A protein surface rich in glycine, alanine and threonine poses an awkward chemical problem, because it offers a binder few large side chains to grip and few charges to pair with. The site considered here is such a surface, formed by the strands and loops of a DUF3060 domain-containing protein from the Telluria group, and the binder is a nanobody of 114 residues. All structures and effects on binding described below come from computational prediction, and none has been measured in the laboratory.

The target sequence is: MNSTSHKFAVAAAAMIMMTSAYARQDDAVGEVEMTDKVISISGSGHQRTVACDGRKLELAGTDNVITATGVCSAVEILGVKNTVSVEVKPKGKLEVTGADHTVTWKSEGKITQSVAGVGHKITRVK

The starting nanobody sequence is: QVQLVESGGGLVQAGGSLRLSCAASGSTEDFKMPGWYRQAPGKQRELVAAIFYDNLTAYADSVKGRFTLSRDNAKNTVYLQMNSLKPEDTAVYYCNVVDKRTYWGQGTQVTVSS

Computed backbone of the complex, before any changes:
């Protein structure tokens, strides 16, 4: 059952248009850095899904779209027009600073929320 | 406890320039997103410009190319250079900084006459 996951059919076709025809969202500027304690995303135009898995998510920038899977120990969002979906652990912290962020968050318990700036749409979901 | 001292507002004719200053005291911690917001009569407060990270600055679309935000870390001060001022820039301008708490300045009036 475990031997089937990585086999590809070998195609003899010389057509490589799938590799050359696809546009990627590679125009993001800035860094993504991951340690065992922190996921740090900086810059603009990132569209990423990251697995928090108990780490702190730090986002600083403009026009980023971040989906965090798993549970984050804390979340910090700085900048302008970031869109973030995240789960925060009970007693964790959600900090949102700047302007016009859209944050969708959930938690199994109470969290500490700190919001500074203007124009945010911060919504708790189930 | 952080204290903010704002200066540099006033009355100016359209096309003119002003330079706002905001000096922060009472904390040794780095501030998050030091910057300026403004509120025109009958409108909600909006972001004008703020610094996040060393070289990343966000500007409102309406001020891009006309306003420049800068910081002097030695003086713990941010400056907003406002050039090519327009009557629609008339507002009370507020300095904002964040460490563990949010701090707002008292506001300084900028009035741009036609």
């Amino acid at each position: 059952m475990n031997s089937t996951s990585h086999k590809f059919a070998v195609a003899a076709a010389a057509m490589i248009m799938m590799t050359s025809a696809y546009a990627r969202q590679d125009d993001a500027v800035g860094e993504v850095e991951m340690t065992d304690k922190v996921i740090s995303i900086s810059g603009s135009g990132h569209q990423r899904t990251v697995a928090c898995d108990g780490r702190k998510l730090e986002l600083a920038g403009t026009d980023n779209v971040i989906t965090a899977t798993g549970v984050c120990s804390a979340v910090e969002i700085l900048g302008v027009k970031n869109t973030v979906s995240v789960e925060v652990k009970p007693k964790g912290k959600l900090e949102v600073t700047g302007a016009d962020h859209t944050v969708t968050w959930k938690s199994e318990g109470k969290i500490t929320q700190s919001v500074a700036g203007v124009g945010h749409k911060i919504t708790r979901v189930k | 406890q952080v204290q903010l001292v704002e200066s540099g507002g006033g009355l100016v004719q359209a096309g003119g320039s002003l330079r706002l200053s905001c000096a922060a005291s009472g904390s040794t911690e780095d501030f998050k997103m030091p910057g300026w917001y403004r509120q025109a009569p009958g409108k909600q407060r909006e972001l004008v410009a703020a610094i996040f990270y060393d070289n990343l600055t966000a500007y409102a679309d309406s001020v891009k190319g006309r306003f420049t935000l800068s910081r002097d870390n030695a003086k713990n001060t941010v400056y907003l250079q406002m050039n090519s001022l327009k009557p629609e820039d008339t507002a009370v301008y507020y300095c904002n900084v964040v460490d563990k708490r949010t701090y707002w300045g008292q506001g300084t009036q900028v009035t741009v006459s036609s």

Residues are numbered sequentially along each chain, without an antibody numbering scheme, and mutations always refer to the binder. In the starting model, K32 of CDR1 forms salt bridges with target E76 and E95 and rests against L78, while binder M33 lies over target L78, G79, T97 and G98. In CDR2, F52 covers target A60, G61 and G79, Y53 meets target S42 and A60, and A58 meets target V80. From CDR3, V98 reaches target T97 and T102 reaches target A116. The framework also contributes, with Y37 and R45 against target V118 and L47 against target A99. This design is the initial lead, and each candidate is built from, and compared with, the current lead.

With F52V+A58T+T102H, the binder likely ranks below the current lead. The mutations alter the residues facing target A60, G61 and G79, target V80 and target A116, respectively. No reliable binding arrangement emerges, so the loss cannot be traced to any one of them.

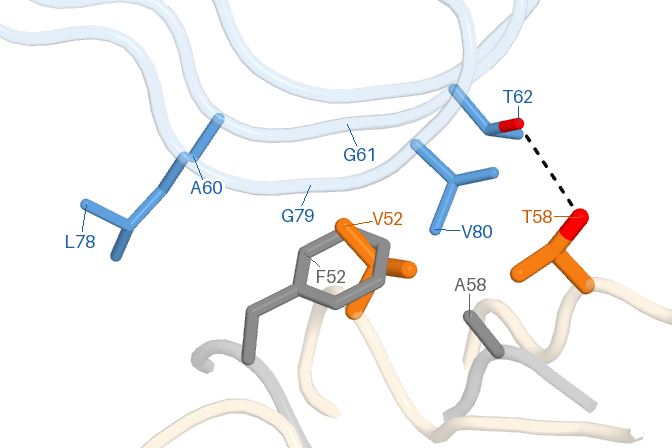
F52V and A58T beside target A60, G61, G79 and V80, with old side chains in gray, new ones in orange and target residues in blue. Dashes in these pictures mark polar contacts in a single prediction; only those that persist from model to model count as bonds in the text.

The interaction made by the A58V variant is predicted to lose strength against the current lead. Where alanine sits against target V80, valine only grazes target T97 in a shifted pose. Binder K32 and M33 lose target L78, and binder L47 loses target A99. The branched side chain may be too bulky to sit comfortably where the methyl group does.

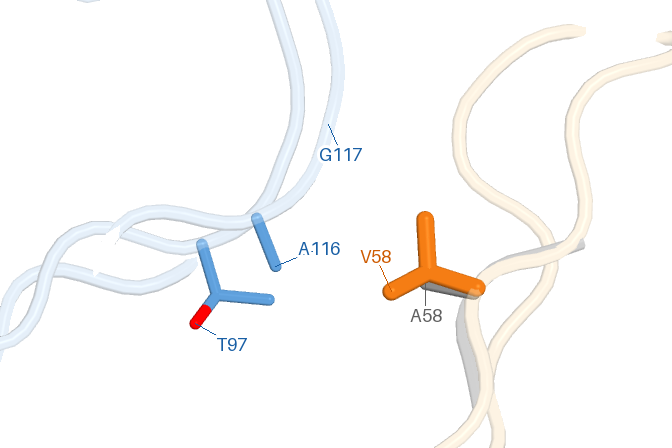
A58V near target T97, A116 and G117, with the old binder superimposed on the new pose.

The F52H+L56N+T102Y variant is expected to bind much worse, and its position on the target is unresolved. Histidine brings polarity to the patch around target A60 and G61, asparagine replaces a CDR2 leucine with no stable contact, and tyrosine adds bulk near target A116. Any of these could be responsible.

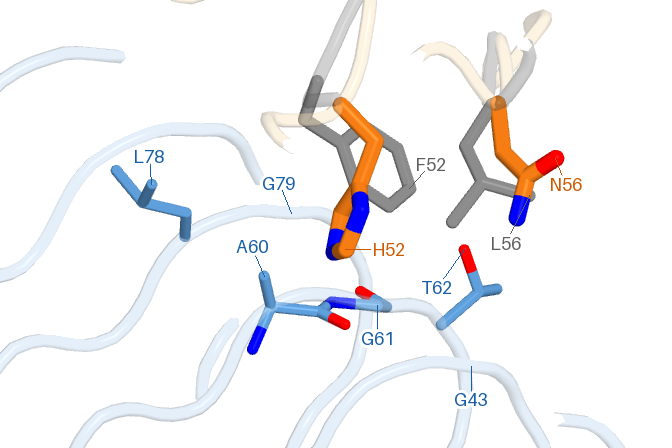
F52H and L56N near target G43, A60, G61 and G79, with the variant superimposed on the earlier pose.

Y53L, when placed in the current lead, favorably shifts predicted binding. Leucine gives up the tyrosine's contact with target S42 but keeps A60, and binder V98 gains contact with target A116. A smaller aliphatic group seems sufficient beside A60 and may let the binder settle more closely elsewhere. This candidate becomes the current lead.

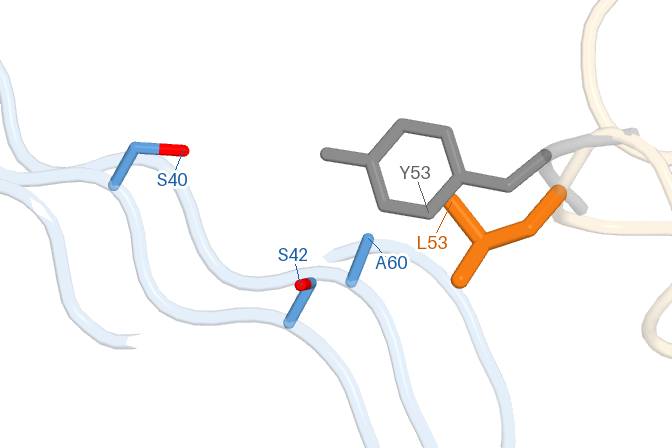
Y53L beside target S40, S42 and A60.

With L56I+T102H, the binder likely ranks far below the current lead. Binder L56 has no persistent contact in the lead and T102 only brushes target A116, yet the variant cannot be placed with confidence. Such sparse contacts do not explain so large a loss.

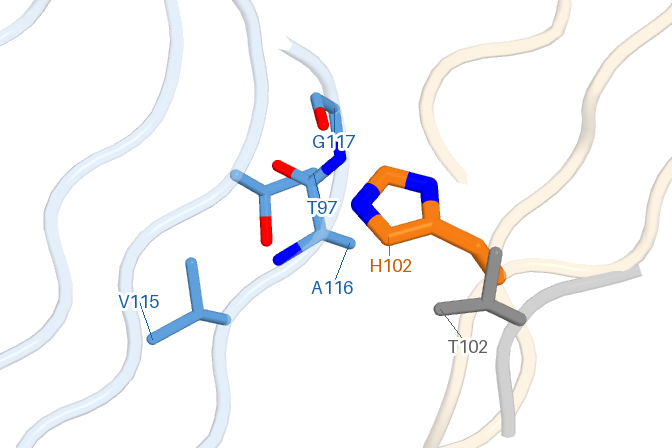
T102H near target T97, A116 and G117, with the variant superimposed on the earlier pose.

The modelled interaction of the A58G variant loses much of the current lead's strength, and no dependable pose remains. Glycine removes a methyl group that lightly touches target V80 and also frees the backbone. Together with A58V, this suggests that position 58 needs a side chain, but only a very small one.

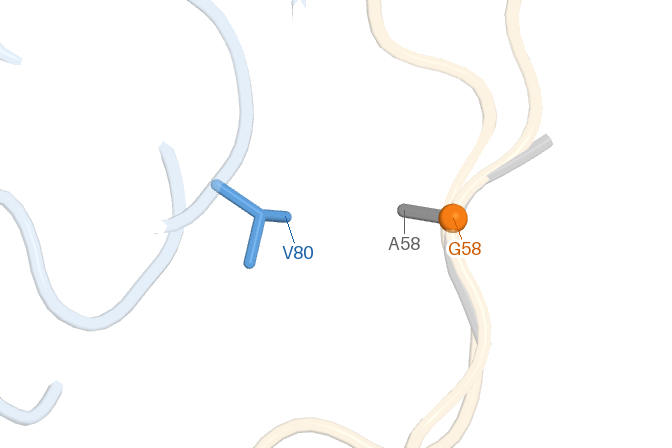
A58G beside target V80, with the variant superimposed on the earlier pose.

For P34M+L56I, the prediction is much poorer binding, with no well-defined complex. Neither original residue holds a steady contact with the target. Losing the proline could loosen CDR1, and isoleucine, which branches next to the backbone, could disturb CDR2, but these explanations cannot be separated.

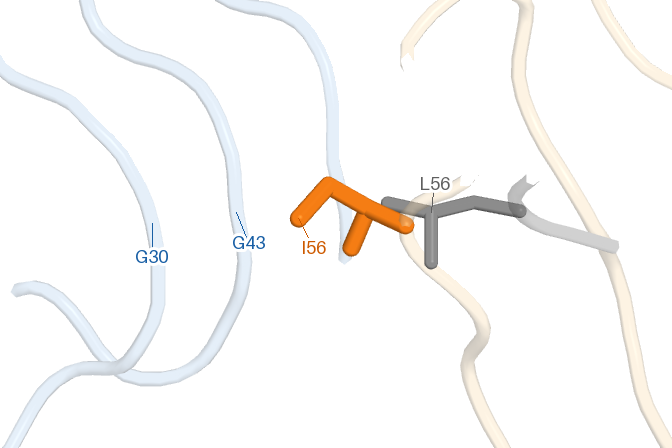
L56I with target G30 and G43.

Introducing L56I+V98K+T102H shifts predicted binding very unfavorably and leaves the pose uncertain. Lysine puts a charge where valine lies against target T97 and A116. However, L56I+T102H already fares very poorly without it, so little is learned about the lysine itself.

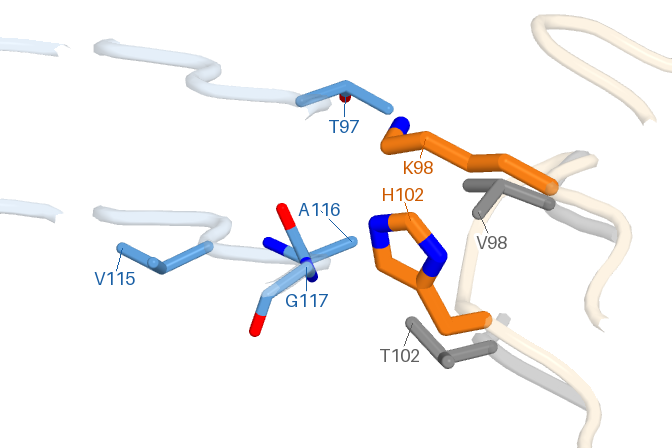
V98K and T102H near target T97, A116 and G117, with the variant superimposed on the earlier pose.

With F52L+V98K, the binder likely ranks below the current lead. The pose changes, so that residue 52 leaves target A60, G61, T62 and G79 for L78 and T97, while residue 98 leaves target T97 and A116 for S42 and A60. The two residues roughly exchange sides of the site, suggesting that this pair does not support the original orientation.

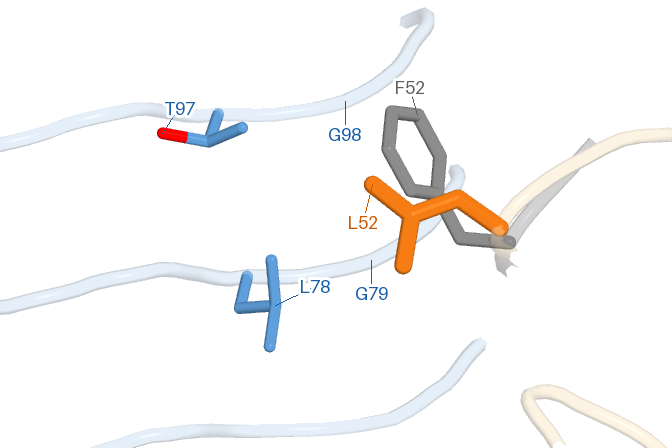
F52L near target L78, G79, T97 and G98, with the old binder superimposed on the new pose.

The interaction made by L53H+V98H+T102V is computed to be far weaker than that of the current lead. Histidines replace the aliphatic groups facing target A60 and target T97 and A116, while valine removes the hydroxyl at binder position 102. Polar rings may suit these largely nonpolar contacts poorly, although without a credible pose or separate mutations this remains conjecture.

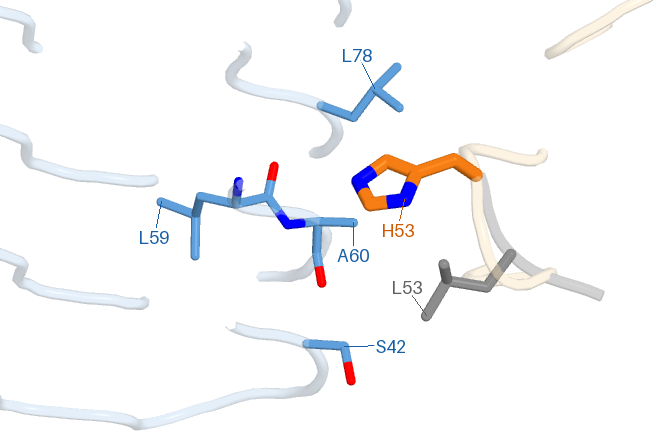
L53H near target S42, A60 and L78, with the variant superimposed on the earlier pose.

The F52L+L53I+K100E variant is expected to bind the target better. Binder L52 keeps target A60, G61 and G79 while giving up T62, and binder I53 retains target A60. Position 100 in CDR3 reverses its charge without making a lasting contact in either form. The contacts do not account for the gain, though they show that an aromatic ring at 52 is dispensable. All three mutations are carried forward in the new lead.

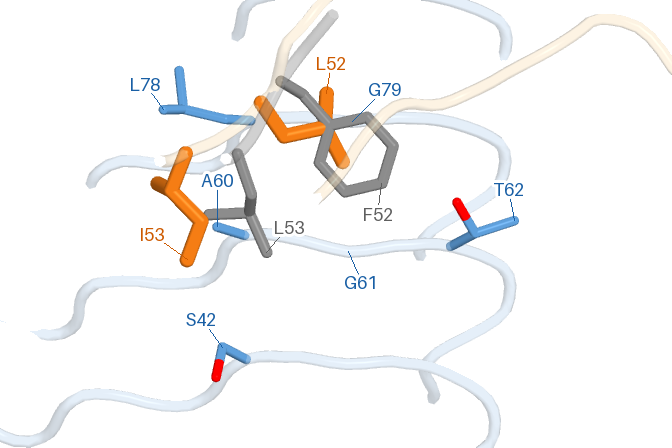
F52L and L53I beside target S42, A60, G61, T62 and G79.

P34M+L56I+T102H, when placed in the current lead, sharply worsens predicted binding. Binder P34 makes no steady contact, L56 now skims target G43, A60 and G61, and T102 skims target A116. As in the earlier candidates containing L56I, the complex is unresolved, which casts suspicion on isoleucine without isolating its effect.

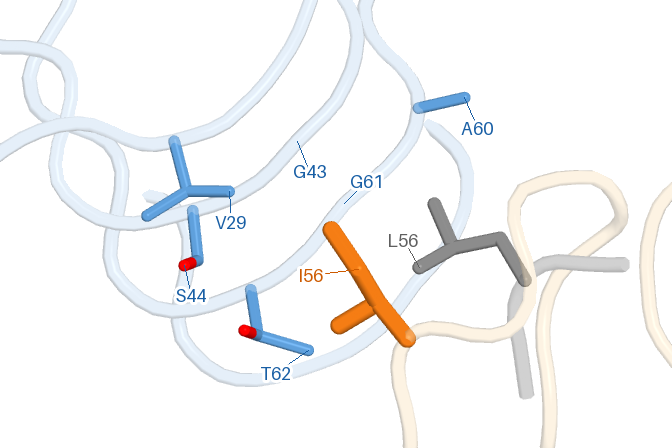
L56I near target G43, A60, G61 and T62.

With L52V+V98F, the binder likely ranks above the current lead. Valine releases target A60 but keeps G61 and G79, and phenylalanine spans target T97 and A116, where the lead's V98 reaches only A116. Binder L56 settles against target G43 and G61, and binder K32 gains target L78. In exchange, K32 loses its salt bridge to target E95, binder M33 loses target T97, and binder Y37 loses a hydrogen bond to the backbone of target G98. Less bulk in CDR2 and more in CDR3 may together fit the surface better, and both mutations enter the lead.

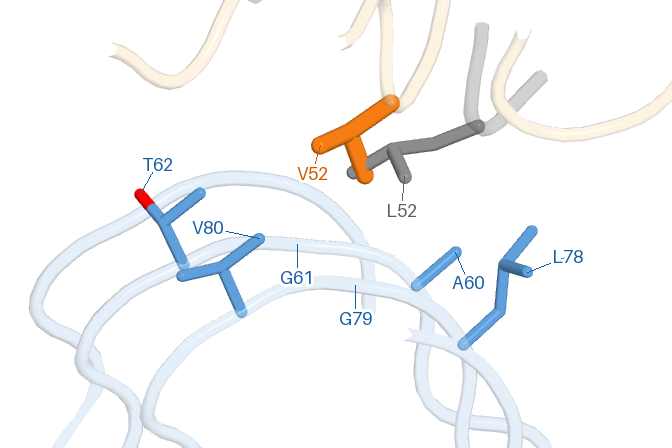
L52V beside target A60, G61, G79 and V80.

The N55T+A58V+F98K variant makes an interaction that is predicted to be weaker than the current lead's. Position 55 in CDR2 stays free of steady contacts, and binder V58 still meets target V80. Binder K98 retains target T97 and A116, adding a salt bridge to E95 and a hydrogen bond to S114, and the K32, M33 and Y37 contacts just lost all return. However, binder L47, V52 and L56 lose target V80, G61 and T62, respectively. The added polar bonds apparently do not compensate for looser packing around CDR2, though A58V may share the responsibility.

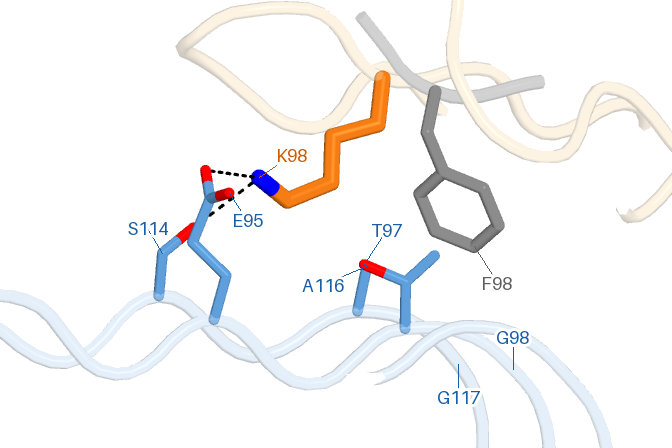
F98K near target E95, T97, S114 and A116.

For the reversion V52L, the forecast is much weaker binding. Leucine regains target A60, while binder K32 recovers target E95 and binder M33 recovers target T97. Yet binder L56 loses target G61 and T62, and binder A58 loses target V80. Since leucine serves in an earlier lead, the preference appears to depend on context: with F98 present, the longer side chain may hold the rest of CDR2 away from the surface.

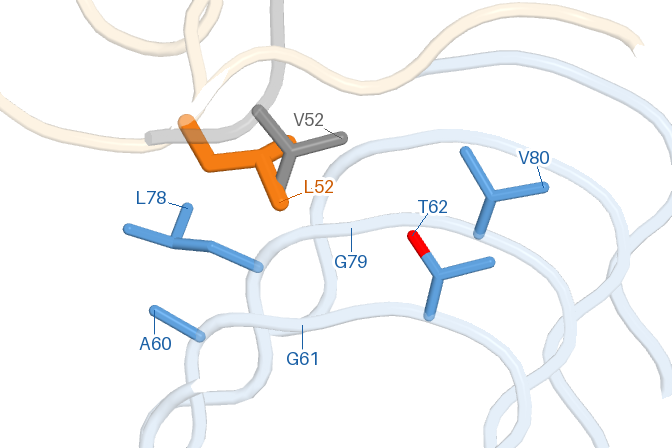
V52L beside target A60, G61, T62, G79 and V80.

A58V, placed alone in the current lead, unfavorably shifts modelled binding. Both alanine and valine touch target V80, so the contacts offer no explanation. The result nevertheless agrees with the same mutation in the starting design and with the inference that space here is limited.

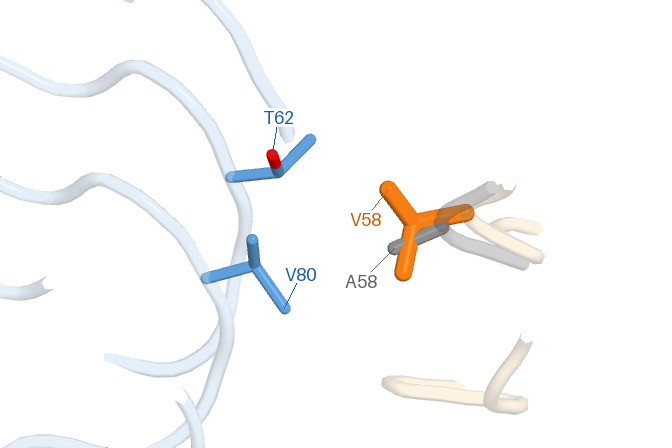
A58V beside target T62 and V80.

With K32R+L56G+F98Y, the binder likely ranks below the current lead. Arginine preserves the salt bridge to target E76 and the contact with L78. Glycine forfeits the leucine's contacts with target G43, G61 and T62, while tyrosine keeps target T97 and gains a hydrogen bond to E95 but loses A116. The lost nonpolar contact is a plausible cause, although the mutations are not tested separately.

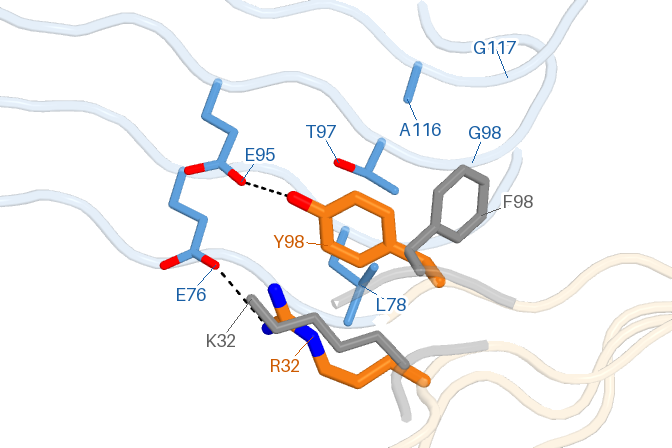
F98Y and K32R near target E76, L78, E95, T97 and A116.

The best design overall is therefore the lead established by L52V+V98F. It differs from the start by F52V+Y53I+V98F+K100E, has a confidently modelled interface and is predicted to bind far better.

Its sequence is: QVQLVESGGGLVQAGGSLRLSCAASGSTEDFKMPGWYRQAPGKQRELVAAIVIDNLTAYADSVKGRFTLSRDNAKNTVYLQMNSLKPEDTAVYYCNVFDERTYWGQGTQVTVSS

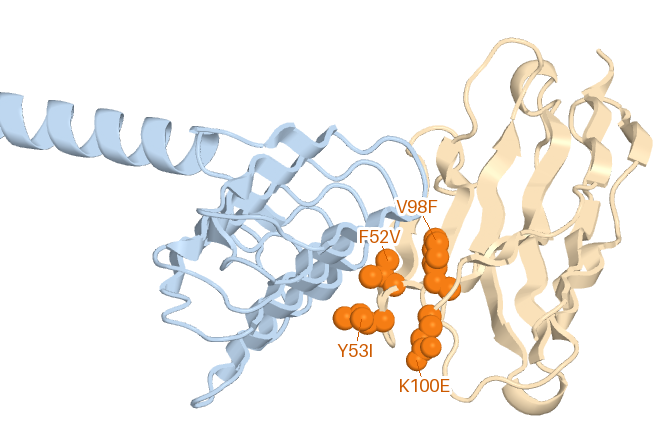
The final complex, with the target in pale blue, the binder in pale orange and side chains that differ from the start as orange spheres.

For this target, the predictions favor close, mostly nonpolar packing with carefully matched side-chain sizes. In CDR2, they favor valine at 52 over target G61 and G79, an aliphatic residue at 53, leucine at 56 against target G43, G61 and T62, and alanine at 58 beside target V80. In CDR3, they favor phenylalanine at 98 across target T97 and A116, at least when paired with V52. The interface is completed by a positive charge at binder position 32 for target E76, binder M33 over target L78, G79 and G98, and framework Y37 and L47 against target V118 and target V80 and A99, respectively. E100 is retained without a demonstrated role.

The clearest changes to avoid are glycine or valine at 58, and leucine at 52 alongside F98. Replacements of binder P34, L56 or T102, and polar residues at 98, also accompany weaker predicted binding, though only in combination with other mutations. Extra bonds to target E95 do not rescue any candidate that gives up nonpolar contacts, so the predictions favor keeping CDR2 closely seated over adding polar partners.